# Reading a Nanobody's Grip on a TonB Family Protein

What does a binder do with a phenylalanine that sits on a strand, with more aromatic rings close by? That is the puzzle posed by this target, a TonB family protein from *Sphingomonas*, and a nanobody is the binder set against it.

Target sequence: MIAAFVTLLAAMQAQPASIATPPEIDSRPGRPLGVFPYPAEALRRRQEGTTVLSLHVSAKGRVTSCAVSQSSGADSLDQASCTFARTLRYRPARDASGNAVPAPTSFPMHWRLPPG

Starting nanobody: QVQLVESGGGSVQAGGSLRLSCAASGTISNIGAMGWFRQAPGKEREGVAALSIILGSTYYADSVKGRFTVSLDNAKNTVYLQMNSLKPEDTALYYCAALGGFLVYPIDPRFYDYWGQGTQVTVSA

The phenylalanine is the target's F107, on the strand T105 to W111, with F84 and F36 nearby. In the starting model, three nanobody loops share the site. N30 in CDR1 and I54 in CDR2 both reach F107, while CDR3 runs along the strand. Every structure and ranking here is computed, the rankings from a prediction model's view of the interface, and no experiment has confirmed any of them. Each mutant is compared with the baseline, meaning the best design so far.

## CDR3 along the target's strand

What happens if T27→K in CDR1 joins F102→L and Y105→M in CDR3? T27 rests against the target's P22, and Y105 against its P114. F102 covers F36, F84, F107 and M109, while its backbone pairs with P108 and H110. The mutant is predicted to be strongly harmful, so the baseline stays. L102 keeps the backbone pairing but loses F36, M105 reaches P114 and P115, and K27 touches nothing reliably. Lysine's charge may simply find no partner beside a proline, though three mutations together leave the blame unassigned.

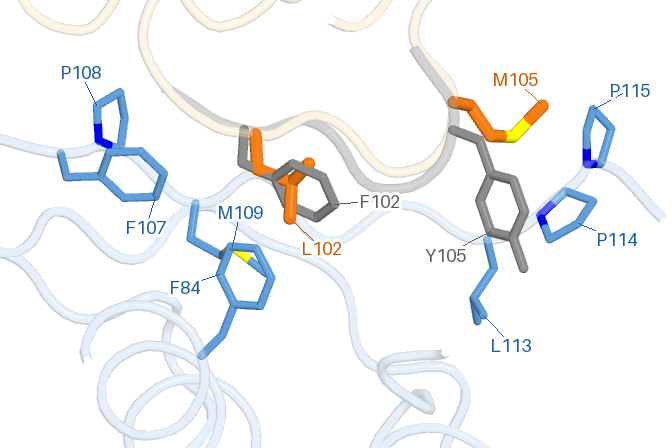
F102→L and Y105→M near the target's F84, F107, M109 and P114, with the old side chains gray, the new ones orange and the target's residues blue. These views use one predicted model apiece and draw its polar contacts as dashes; a bond that most other predictions lack is treated as absent in the text.

Would a different greasy residue serve at 102? Take F102→I together with L103→T, where L103 lies against the target's H110 and R112. This mutant ranks worse, and the baseline is unchanged. I102 still covers F84, F107 and M109 and keeps the backbone pairing, but T103 makes only slight contact with H110. Threonine is smaller and more polar than leucine, which may weaken that spot, yet the pair cannot tell us which mutation costs more.

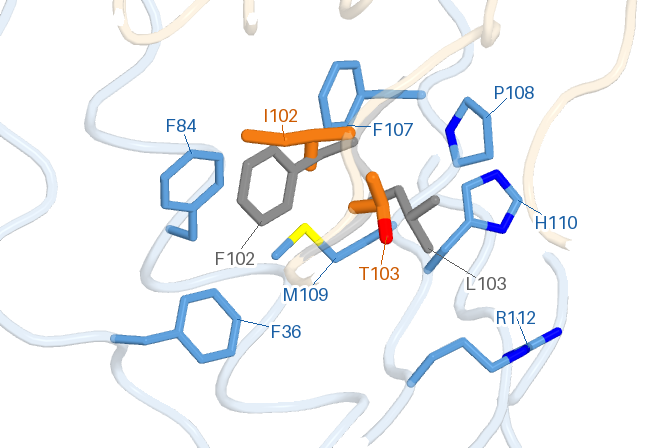
F102→I and L103→T beside the target's F36, F84, F107, M109, H110 and R112.

## Position 104, near W111

Now consider a single mutation, V104→Q. The valine sits against the target's W111; does a polar side chain belong there? The predicted effect is positive, and Q104 joins the baseline. The glutamine turns to V35 and F36, and its side chain hydrogen-bonds to the backbone of F36. Valine's side chain cannot form such a bond, which probably accounts for some of the gain.

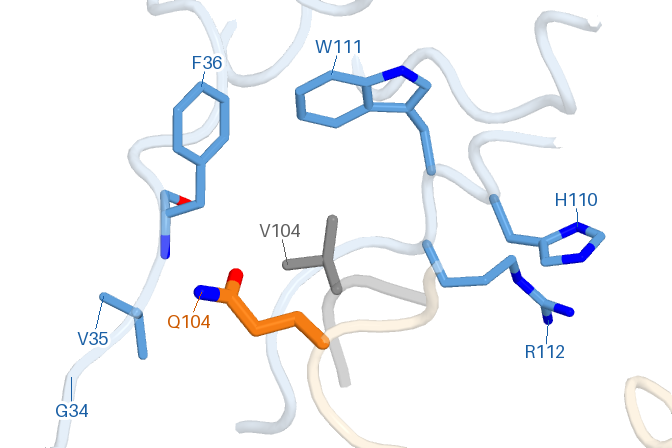
V104→Q near the target's V35, F36 and W111.

## The flanks of CDR3 and the CDR1 edge

Can the flanks be trimmed? S57→T in CDR2, L99→I and F111→L in CDR3 arrive together. S57 has no reliable contact, L99 only grazes the target's H110, and F111 lies against H110 and R112. Predicted affinity falls, and the baseline holds. I99 now sits firmly on H110, but L111 keeps only R112, and T27 loses P22. Leucine lacks phenylalanine's broad ring, a plausible cost, though the trio does not isolate it.

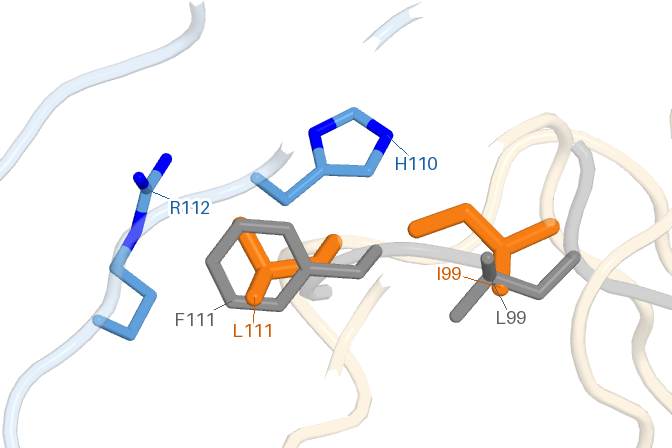
F111→L and L99→I near the target's H110 and R112.

How much change does the neighborhood of F107 tolerate? Try S29→T in CDR1 with L99→E and G101→S in CDR3. In the baseline, S29 touches the target's P22 and hydrogen-bonds to T105 and to the backbone of P23. L99 is still only near H110, and G101 comes just within reach of F107 and P108. The mutant ranks far worse and is set aside. The model no longer places the nanobody with confidence, so there are no new contacts to read. Glycine has no side chain, and even serine's small one may crowd F107, but any of the three could be responsible.

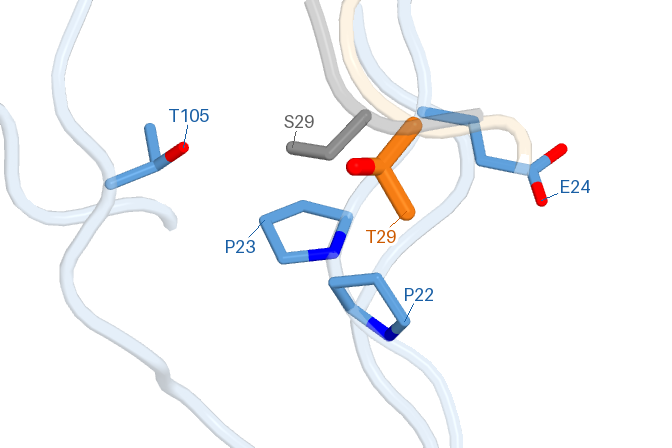
S29→T laid onto the earlier design's pose, near the target's P22, P23, E24 and T105.

What if the glycine next door changes instead? G100→R is paired with F102→I, the isoleucine seen earlier beside a different partner. G100 bonds through its backbone to the target's H110, and F102 covers F84, F107 and M109. This pair is predicted to be helpful and becomes the baseline. R100's side chain hydrogen-bonds to the backbone of S106 and lies along P108, while I102 covers F36 as well as the three earlier residues. Arginine brings a long, polar side chain where glycine had none, a likely source of benefit, though neither mutation was tested alone.

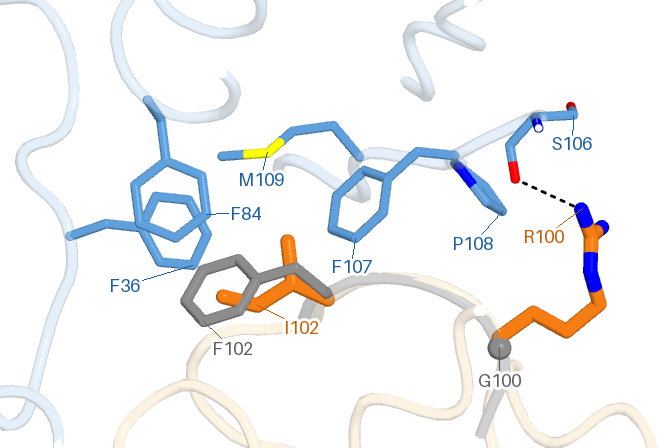
G100→R and F102→I near the target's F36, F84, S106, F107, P108 and M109.

## Position 104 and its surroundings

If glutamine suits position 104, does a longer, charged side chain suit it too? In Q104→R, the residue being replaced now rests against the target's V35 and F36. The mutant ranks level with the baseline, so it is harmless but not carried forward. R104 hydrogen-bonds to the backbone of F36 and stays against its ring, but gives up V35, and L55 in CDR2 loses G34 and V35. The new polar contact may roughly offset the lost packing.

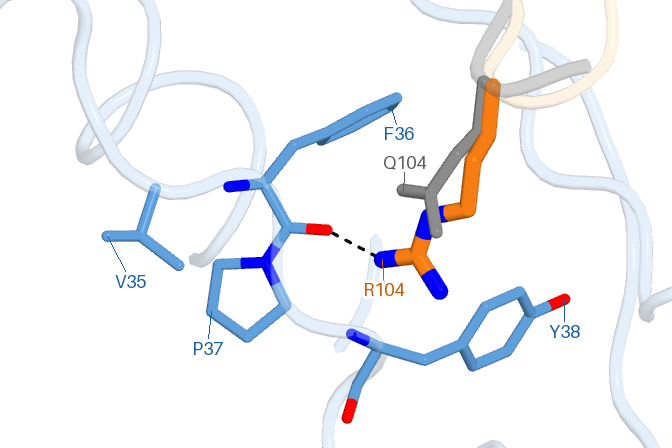
Q104→R near the target's V35, F36, P37 and Y38.

Does the same arginine fare differently in company? Q104→R returns with S52→R in CDR2 and I107→L in CDR3, two positions with no reliable target contact before the change. The trio ranks better, and all three mutations enter the baseline. R104 makes the same contacts with F36, and Y105 gains L113, while I54 loses F84 and L88 and L55 loses G34. R52 and L107 still touch nothing reliably. Since Q104→R alone was neutral, the gain depends on its companions or the combination, and the contacts do not explain how.

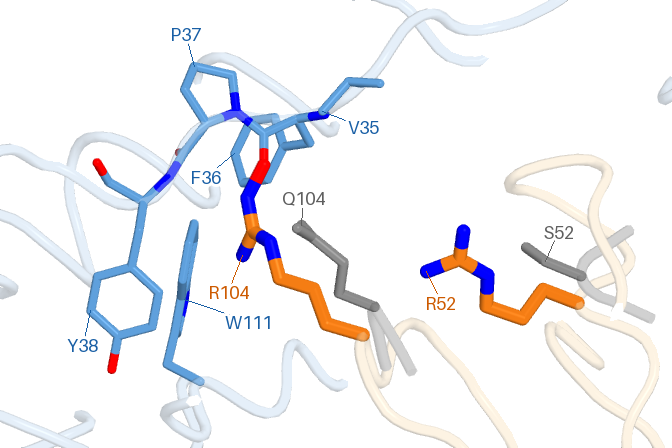
Q104→R and S52→R near the target's V35, F36, P37, Y38 and W111.

## The loops around F107

Return to G101, close to the target's F107 and P108. What does G101→L do alone? It is predicted to be severely harmful, and the baseline stands. The model finds no trustworthy placement, so no new contacts can be described. With one mutation there is no ambiguity about the source: a bulky side chain probably does not fit where glycine lies so close to the target.

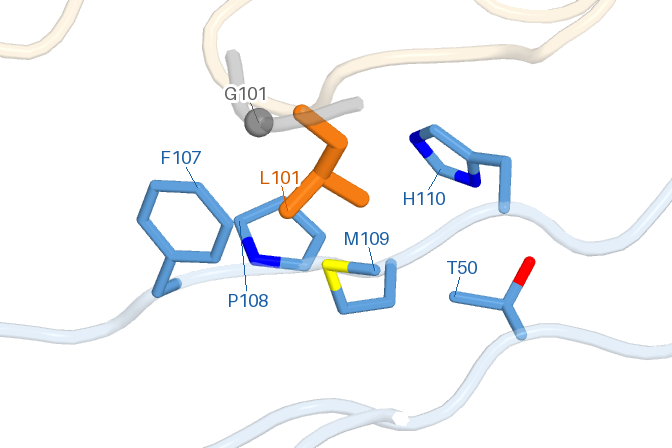
G101→L laid onto the earlier design's pose, near the target's F107, P108, M109 and H110.

Does CDR2 need all of its greasy bulk? I54→A shortens a side chain that covers the target's I25 and F107. Predicted affinity falls, and isoleucine stays. A54 keeps I25 but loses F107, and the neighboring I53 settling onto S27 does not make up for it. Alanine is probably too small to cover the ring.

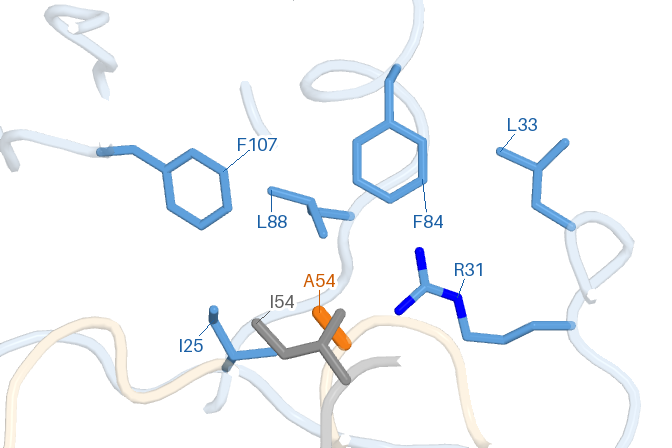
I54→A near the target's I25, F84, L88 and F107.

Could N30 in CDR1 be greasy as well, given how near it is to F107? Before N30→M, the asparagine hydrogen-bonds to the target's Y90 and T105 and to the backbone of S106, and it also lies against Y90 and F107. The predicted effect is strongly negative, and the baseline keeps its asparagine. Confidence in the pose collapses, leaving no new contacts to report. Methionine is of similar size but cannot replace those side-chain hydrogen bonds, the likeliest reason for the loss.

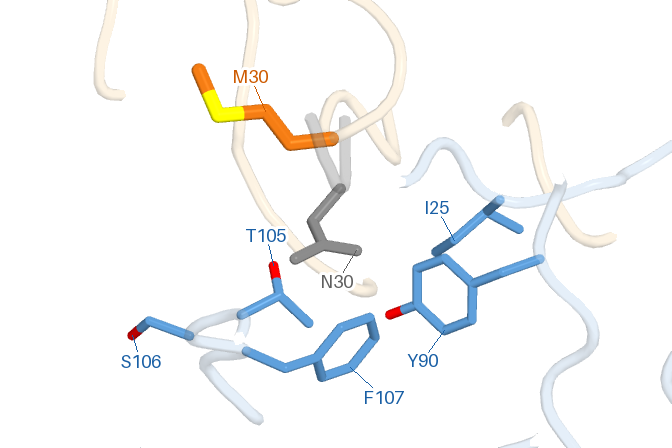
N30→M laid onto the earlier design's pose, near the target's Y90, T105, S106 and F107.

And L55, I54's neighbor? It sits against the target's F84, and L55→A cuts it back. The mutant ranks worse, so leucine remains. A55 has only a faint contact with L33. As at position 54, lost greasy surface is the simplest explanation.

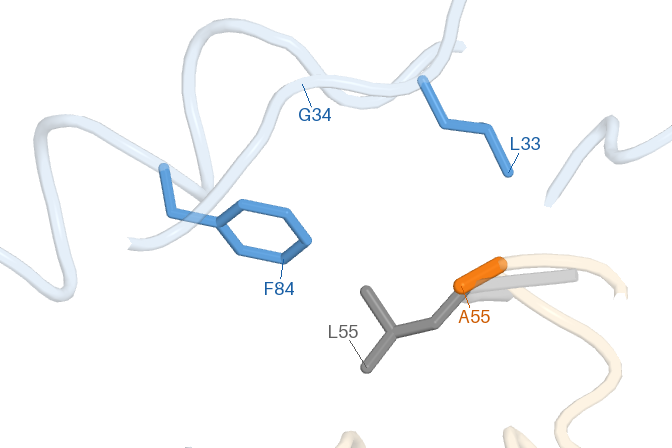
L55→A near the target's L33, G34 and F84.

Would charge be accepted where bulk is in question? S29→D and G101→R come together. In this baseline S29 only skims the target's P23 and T105, and G101 remains close to F107 and P108. This mutant ranks far worse, and the baseline is kept. Again the model offers no dependable pose. Arginine is bulky, and G101→L alone failed in the same way, so crowding at 101 is a fair suspicion; the part played by D29 stays unknown.

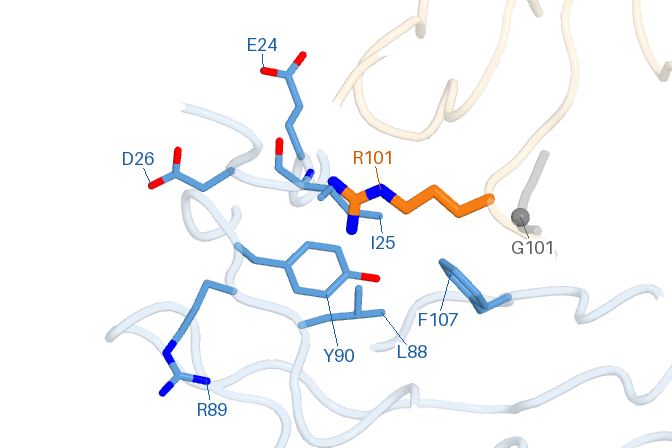
G101→R laid onto the earlier design's pose, near the target's I25, L88, Y90 and F107.

## The outer contacts

Must position 104 be polar, or merely long? R104→L tests this alongside I53→T in CDR2. R104 holds the target's F36 by packing and by a hydrogen bond to its backbone, while I53 just reaches S27. The pair is predicted to be harmful, and neither mutation is kept. L104 still covers F36 but has no polar group to bond with, a probable cost. T53 gains a hydrogen bond to S27 through its own backbone, and Y105 loses L113. The two effects are not separated.

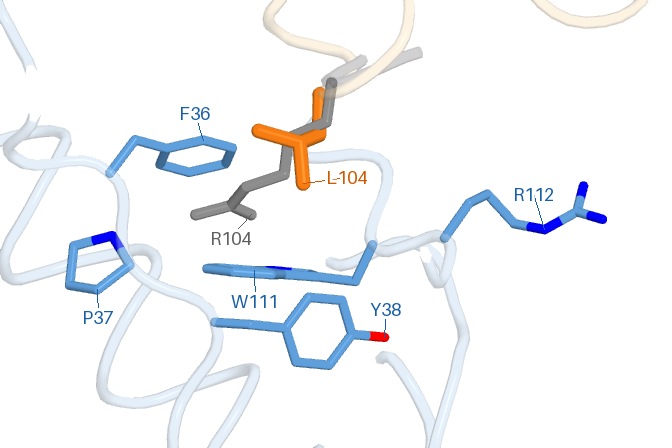
R104→L near the target's F36, P37, Y38 and W111.

Finally, does a larger aromatic help at the rim? I28→F in CDR1 replaces a residue that hardly meets the target's E24. The mutant is harmless, ranking about even with the baseline, which stays as it is. F28 makes only light contact with P23 and E24, so there may be little surface here for a ring to use.

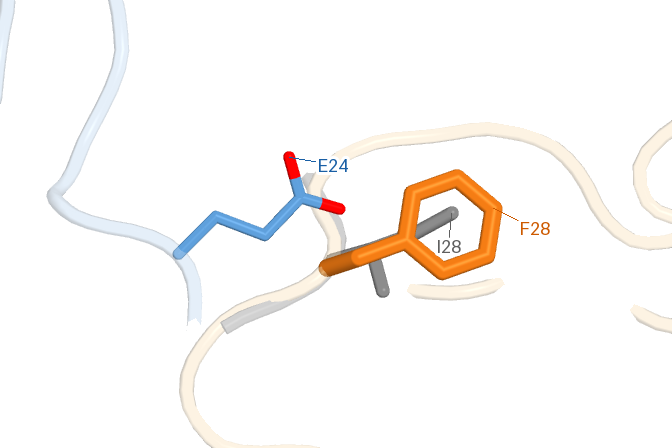
I28→F near the target's E24.

The best design is therefore the baseline that took in S52→R, Q104→R and I107→L. Relative to the start it carries S52→R, G100→R, F102→I, V104→R and I107→L, and it is predicted to rank far better.

Final nanobody: QVQLVESGGGSVQAGGSLRLSCAASGTISNIGAMGWFRQAPGKEREGVAALRIILGSTYYADSVKGRFTVSLDNAKNTVYLQMNSLKPEDTALYYCAALRGILRYPLDPRFYDYWGQGTQVTVSA

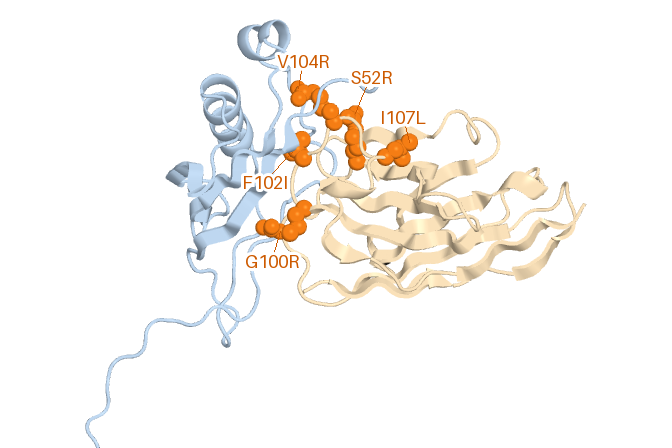
The whole final complex, with the target pale blue, the nanobody pale orange and the side chains that differ from the start shown as orange spheres.

## What this target wants from a binder

The predictions favor a greasy core with polar anchors around it. Facing F107, F84 and I25, positions 54 and 55 want full-sized greasy side chains; alanine ranks worse at each. Position 102 also wants a greasy residue, with its backbone paired to the strand. Isoleucine appears there in both a losing and a winning pair, so its own value is unsettled.

Position 30 wants asparagine's hydrogen bonds to Y90, T105 and S106. Position 104 favors a side chain that can bond to the backbone of F36: glutamine improves on valine, and arginine matches glutamine. Arginine at 100 looks promising beside S106 and P108, but was tested only with F102→I.

Above all, avoid adding a side chain at G101. Leucine alone is severely harmful there, and serine and arginine appear only in mutants that fare as badly. Leucine at 103 and phenylalanine at 111 seem worth keeping against H110 and R112, though their replacements were tested only in groups. One question remains untested: the nanobody's R110 sits near the target's R112, and two like charges would be expected to repel.